Side-chain edits in a nanobody against ribosomal protein bS6

The target was small ribosomal subunit protein bS6 from the Patescibacteria group.

Target sequence: MKENKIKYQIVVVLDPKVEKKEVFIDKIGDFIDGMGAKVAKKENLGTKELAYEIKENNKADFWILNVESEKNLKFNDFNVFLNREVNVIRYLILK

Starting nanobody, numbered sequentially along the chain: QLQLVESGGGLVQAGGSLRLSCTASGSTFFMGWFRQGPGKEREFVAVIFWIGPLSYYVDSVKGRFTISRDNAKNTLYLQMNSLKSEDTAVYYCAAGSDENLNKLYWGKGTRVTVSS

Here is the predicted structure of the unmutated complex.
């Protein structure tokens, strides 16, 4: 019987002017670890032009966090955490 | 609100190909494909962001599946090549609008069966 881990992809769209992007992504990963989950992989898709301006940016830095969990996660506190971050233009939780 | 209609599913032999389509009723920030195999949780397959051609794939389909869109037809495609029995699932189209990024809209799904 195979292991039944629950998988999430979390997309984080950052202000391109953030100086220490990896440190900031690690901060998000630490929050996810505190939720009882594991960040299995982090991928930087690079800085890409946006089809329209978002928060006065015409470019953004795209990251994918691959997250695994034994249990369904509740994202209420995570949403509060990210909604307070001025450097996060957008984020999206895929399950 | 935003409505998604999938098509293109069917029965195919291993090694074969299928092309799935999903038509959206309105504008989207991203569109993607998820799938749910027998007795499994729904899992992510691929996503394309409106800024295209920025796309991202789960590792198990990378190199075999290609996600694309036709903005004029407001239609998302998934070209599935070199199909394996493990690809058997109901495939769901999903989308988010830029007006409500935390809400996903889902299609009803299209069944893909890969026989060995």
């Amino acid at each position: 019987m195979k292991e039944n881990k629950i998988k999430y992809q979390i997309v984080v769209v950052l202000d391109p002017k953030v100086e220490k992007k990896e440190v900031f992504i690690d901060k998000i990963g630490d929050f996810i670890d505190g939720m009882g989950a594991k960040v299995a992989k982090k991928e930087n898709l690079g800085t890409k032009e946006l089809a329209y301006e978002i928060k006065e940016n015409n470019k953004a830095d795209f990251w994918i966090l691959n997250v695994e969990s034994e249990k369904n996660l509740k994202f209420n506190d995570f949403n509060v955490f990210l909604n307070r971050e001025v450097n996060v233009i957008r984020y999206l939780i895929l399950k | 609100q935003l409505q998604l209609v999938e098509s293109g599913g069917g029965l195919v032999q291993a090694g074969g190909s299928l092309r799935l389509s999903c038509t959206a009723s309105g504008s989207t920030f991203f569109m993607g494909w998820f799938r749910q195999g027998p007795g499994k949780e729904r899992e992510f397959v691929a996503v394309i962001f409106w800024i295209g051609p920025l796309s991202y794939y789960v590792d198990s389909v990378k190199g075999r599946f290609t996600i694309s869109r036709d903005n004029a037809k407001n239609t998302l495609y998934l070209q599935m090549n070199s199909l394996k029995s493990e690809d058997t699932a109901v495939y769901y189209c999903a989308a988010g609008s830029d007006e409500n990024l935390n809400k996903l809209y889902w299609g009803k799904g299209t069944r893909v069966t890969v026989s060995s």

Every structure and binding effect described here was predicted by computation, not measured.

1. The Y56E mutant was predicted to bind less avidly than the starting design, which served as the reference. The binder's Tyr56, just past CDR2, had hydrogen-bonded to target Glu43 and rested against Glu43, Leu45 and Ile64. The mutant could not be placed reliably on the target. Glutamate probably fitted poorly because it removed the ring and brought a negative charge toward Glu43.

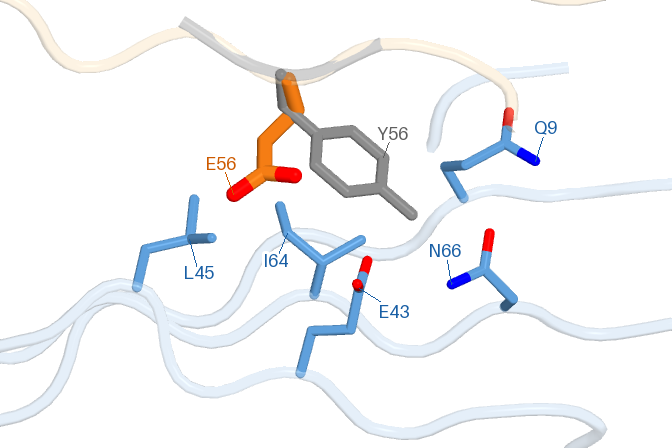
Y56E overlaid on the reference pose near target Glu43, Leu45 and Ile64, with the old side chain gray, the new one orange and target residues blue. Dashes in these pictures mark polar contacts in a single prediction; the text goes by what most predictions agree on, which may be fewer bonds.

2. The W50I mutant was expected to associate about as readily as the reference, and was not kept. Trp50 in CDR2 had leaned on the target loop residues Ala51 and Tyr52, whereas isoleucine found no lasting partner. Those tryptophan contacts seemed dispensable.

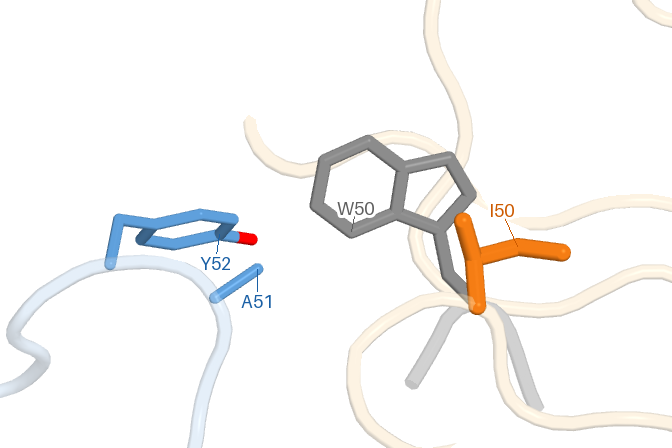
W50I beside target Ala51 and Tyr52.

3. With F30K applied, predicted binding was greatly reduced. Phe30 in CDR1 had covered Leu92 and Leu94 on a target strand, and the lysine mutant gave no trustworthy pose. A charged group is costly to bury against leucines, which may explain the loss.

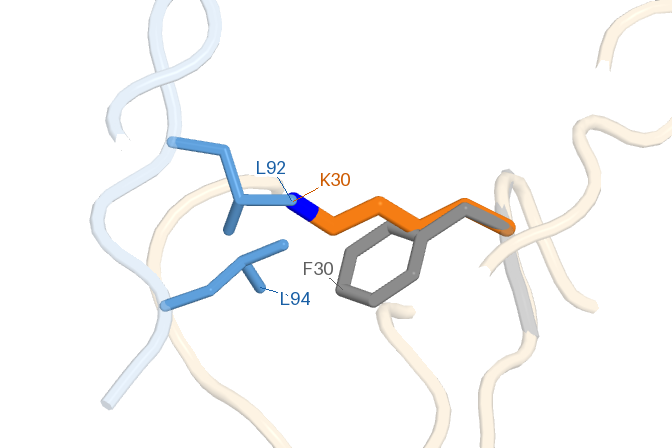
F30K overlaid on the reference pose, with target Leu92 and Leu94.

4. The W50R mutant was predicted to bind less tightly than the reference. Its placement was uncertain, leaving it unclear what replaced the tryptophan's contacts with target Ala51 and Tyr52. Since isoleucine had shed those contacts harmlessly, the cost more likely came from arginine itself in this version of the binder.

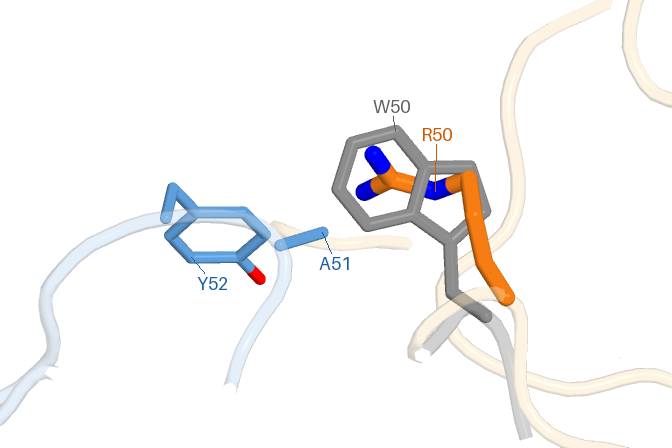
W50R overlaid on the reference pose, with target Ala51 and Tyr52.

5. The Y56G mutant was expected to associate less readily than the reference. Glycine removed the side chain that had reached target Glu43, Leu45 and Ile64, and no dependable pose emerged. Together with Y56E, this suggested that losing the tyrosine mattered even without any charge repulsion.

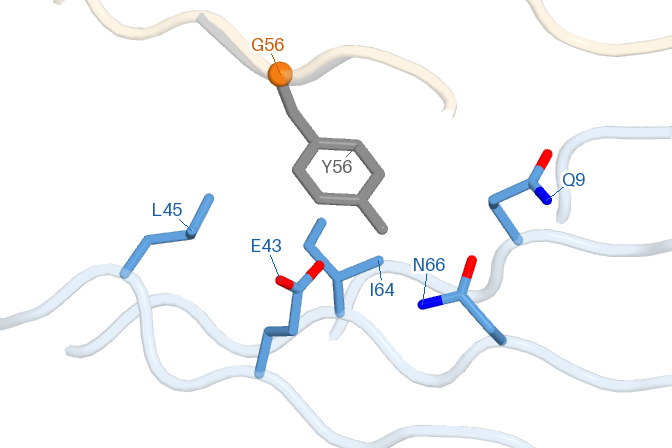
Y56G overlaid on the reference pose, with target Glu43, Leu45 and Ile64.

6. With F29S applied, modelled binding was roughly maintained, and the reference stayed as it was. Phe29 in CDR1 had only grazed target Tyr52 and Ile54, while serine formed a hydrogen bond to target Arg90. Either the ring had contributed little or the new bond made up for it.

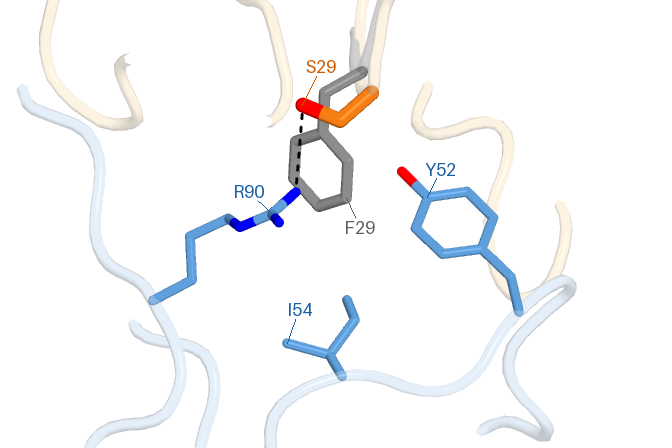
F29S with target Tyr52, Ile54 and Arg90.

7. The D98V mutant was predicted to bind less avidly than the reference. Asp98 in CDR3 had sat against target Tyr52 and hydrogen-bonded to it, and the mutant's position on the target was unresolved. A valine side chain cannot form that bond, so the polar contact was probably useful.

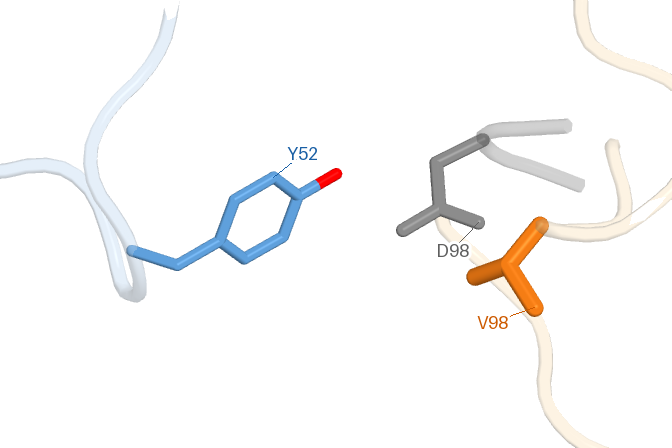
D98V overlaid on the reference pose, with target Tyr52.

8. The G52A mutant was expected to associate more readily than the reference. Gly52 in CDR2 had made no consistent contact, but alanine set its methyl group against Phe62 on a target strand. It plausibly filled a small gap beside the ring, and may also have stiffened the loop. This mutant became the reference.

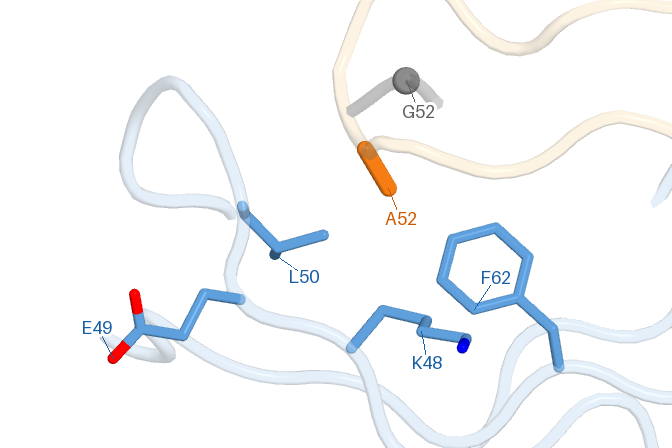
G52A with the earlier binder overlaid on the new pose, near target Lys48, Glu49, Leu50 and Phe62.

9. With F29W added, predicted binding was enhanced. In the reference, the binder's Phe29 lay against only target Arg90, whereas tryptophan spanned Val11, Arg90, Tyr91 and Leu92. The larger ring seemed well suited to this broad patch of the target's sheet. Elsewhere, binder Ile51 picked up target Phe62 and binder Leu104 picked up target Leu94, while binder Asn102 lost a hydrogen bond to target Tyr91. The reference now carried F29W+G52A.

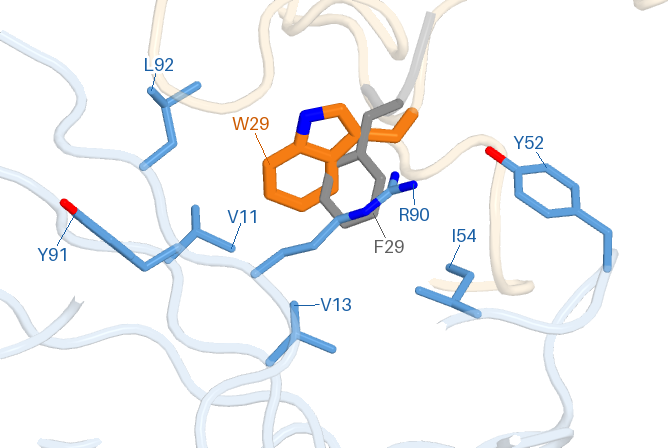
F29W with target Val11, Arg90, Tyr91 and Leu92 among the surrounding residues.

10. The I51F mutant was predicted to bind far less avidly than the reference. Ile51 in CDR2 had nestled among target Leu50, Tyr52, Ile54 and Phe62, with its backbone hydrogen-bonded to that of target Ala51. Phenylalanine kept only the Leu50 and Tyr52 contacts. The binder's Trp29 also lost target Val11, and its Phe30 lost target Leu94. The ring was probably too bulky for this niche and disturbed the neighboring interface.

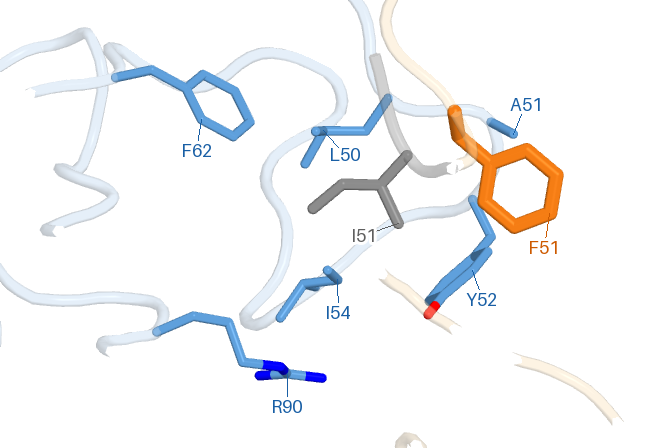
I51F with target Leu50, Ala51, Tyr52, Ile54 and Phe62.

11. The L101P mutant was expected to associate about as readily as the reference, and was not carried forward. Leucine and proline at this CDR3 position both rested on target Arg90, so that contact apparently did not require leucine's particular shape.

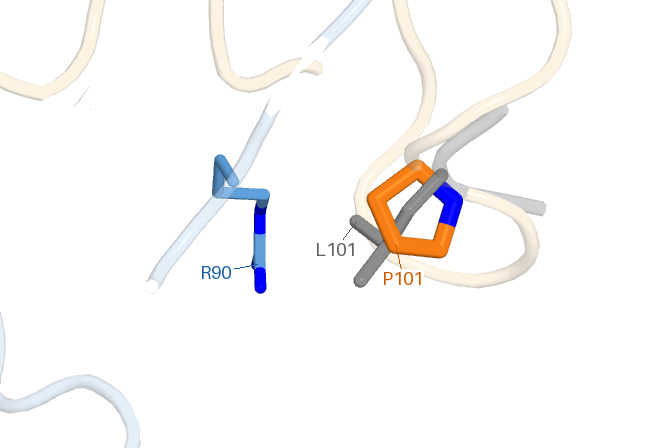
L101P beside target Arg90.

12. With F30L applied, modelled binding was greatly enhanced. The binder's Phe30 had touched target Leu92 and Leu94, while leucine kept Leu92 and exchanged Leu94 for Val11. Unlike lysine, it preserved the nonpolar character of the site, and it may have fitted better than phenylalanine beside Trp29. The exchange of contacts alone did not explain so large a gain. The reference became F29W+F30L+G52A.

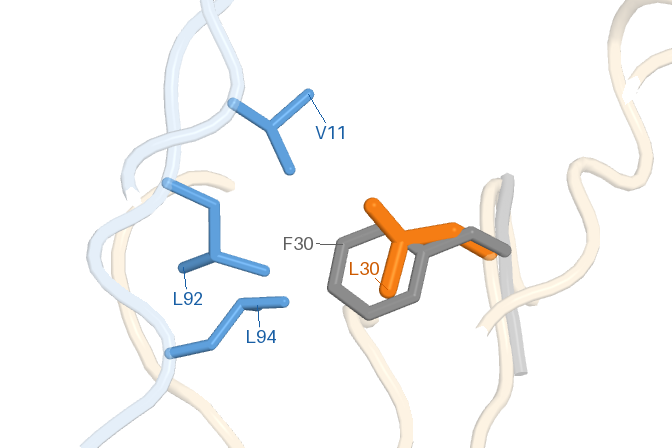
F30L with target Val11, Leu92 and Leu94.

13. The L54P mutant was predicted to bind less tightly than the reference. Both residues at this CDR2 position met target Leu45, Lys48 and Phe62, so the contacts did not account for the drop. Proline may have covered them less fully or strained the loop's backbone.

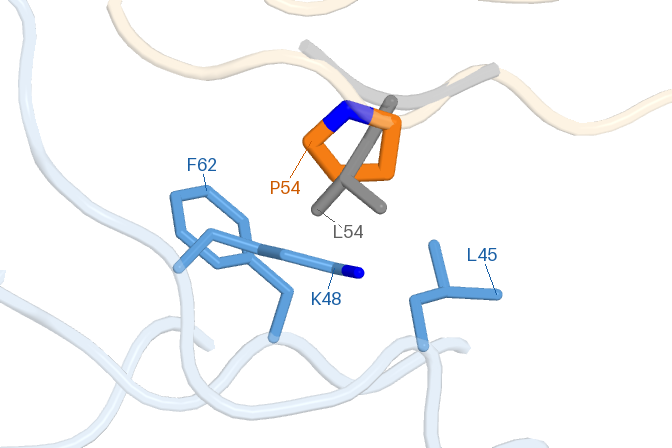
L54P with target Leu45, Lys48 and Phe62.

14. The N102H mutant was expected to associate much as the reference did, and was not kept. Asn102 in CDR3 had lain against target Tyr91. Histidine held that contact and added a hydrogen bond to the Tyr91 backbone. Such bonds replace bonds to water, which may be why this one brought no clear benefit.

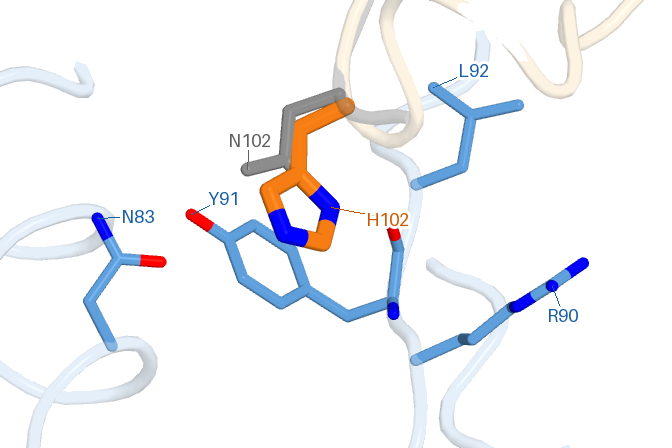
N102H with target Asn83, Arg90, Tyr91 and Leu92.

15. With P53A applied, predicted binding was reduced. Pro53 in CDR2 had merely brushed target Lys48 and Glu49, and alanine made no stable contact. Nearby, binder Phe49 gained target Leu45 while binder Ile51 lost target Ile54. Those shifts suggested that proline helped mainly by shaping the loop for its neighbors.

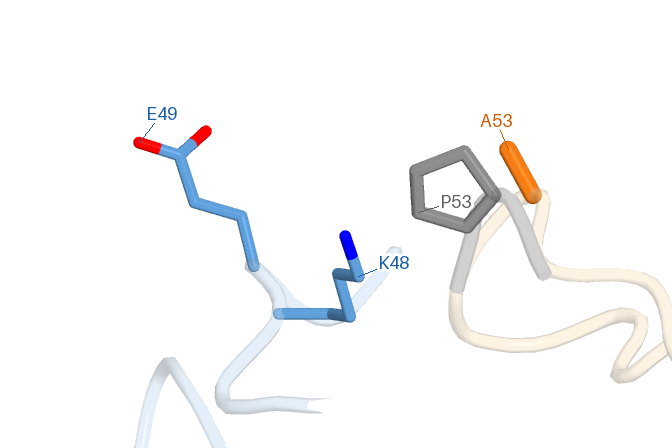
P53A near target Lys48 and Glu49.

16. The W50R mutant, this time built on F29W+F30L+G52A, was predicted to bind about as well as the reference, and was not adopted. The binder's Trp50 now only skimmed target Ala51, and arginine lightly touched Ala51 and Tyr52. Binder Asp98 lost its hydrogen bond to target Tyr52 at no evident cost. The improved interface may have absorbed an edit that the starting design could not.

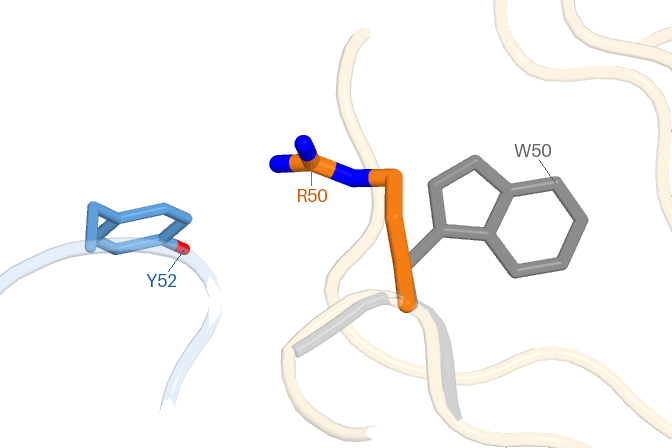
W50R beside target Tyr52.

17. The L30I mutant was expected to associate about as readily as the reference, which stayed unchanged. The binder's Leu30 had contacted target Val11 and Leu92, and isoleucine retained only Val11. Either branched, nonpolar side chain seemed adequate here.

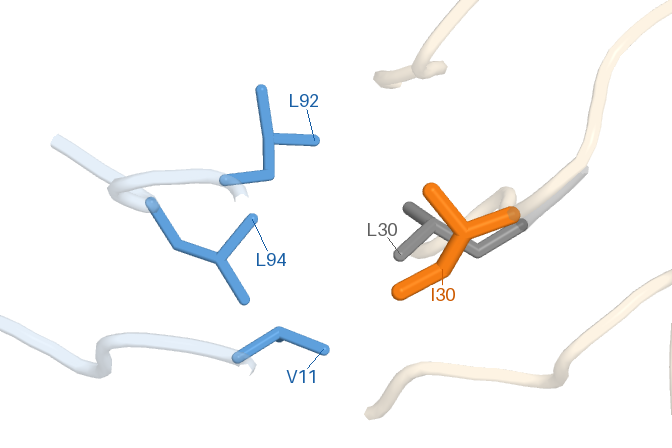
L30I with target Val11, Leu92 and Leu94.

The best design overall was F29W+F30L+G52A. It was predicted to bind far better than the starting nanobody, and its interface was modelled with confidence.

Final sequence: QLQLVESGGGLVQAGGSLRLSCTASGSTWLMGWFRQGPGKEREFVAVIFWIAPLSYYVDSVKGRFTISRDNAKNTLYLQMNSLKSEDTAVYYCAAGSDENLNKLYWGKGTRVTVSS

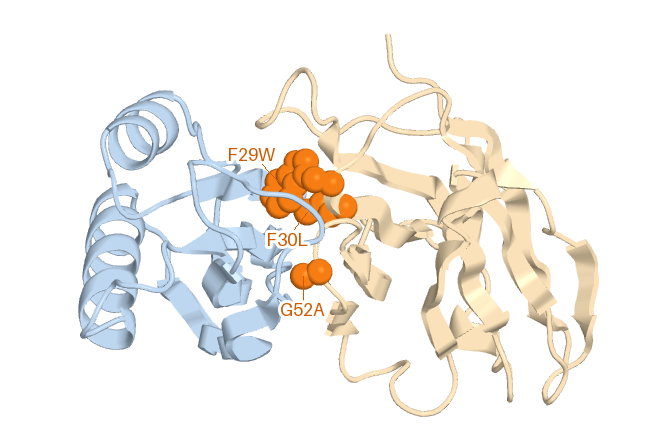
The whole final complex, with the target pale blue, the binder pale orange and the side chains of F29W+F30L+G52A as orange spheres.

Against this target, the predictions favored nonpolar side chains of well-matched size over the sheet and its adjoining loop. In the binder's CDR1, that meant a large aromatic at position 29, where tryptophan covered target Val11, Val13, Arg90, Tyr91 and Leu92, and leucine or isoleucine at position 30 against Val11. In CDR2, they favored Ile51 tucked between the target's loop and Phe62, Ala52 against the same ring, Pro53 as a likely brace, and Leu54 across target Leu45, Lys48 and Phe62.

Around that core, the predictions favored keeping the binder's Tyr56, which in the final model lay on target Glu43, Leu45 and Ile64 and hydrogen-bonded to Asn66. They also favored binder Asp98, which formed a hydrogen bond to target Tyr52 and a salt bridge with Arg90. The binder's Phe34, Phe44 and Leu104 gathered around target Leu94, its Phe49 met Val11 and Phe62, and its Trp106 met Lys95, though none of these was varied. Binder positions 101 and 102 tolerated the edits tried, as did position 50 in the final design.

The predictions disfavored lysine at binder position 30, a bulky ring at 51, alanine at 53, proline at 54, loss of the tyrosine at 56 and valine at 98. Size had to be judged site by site, since predicted binding improved with larger side chains at 29 and 52 but with a smaller one at 30.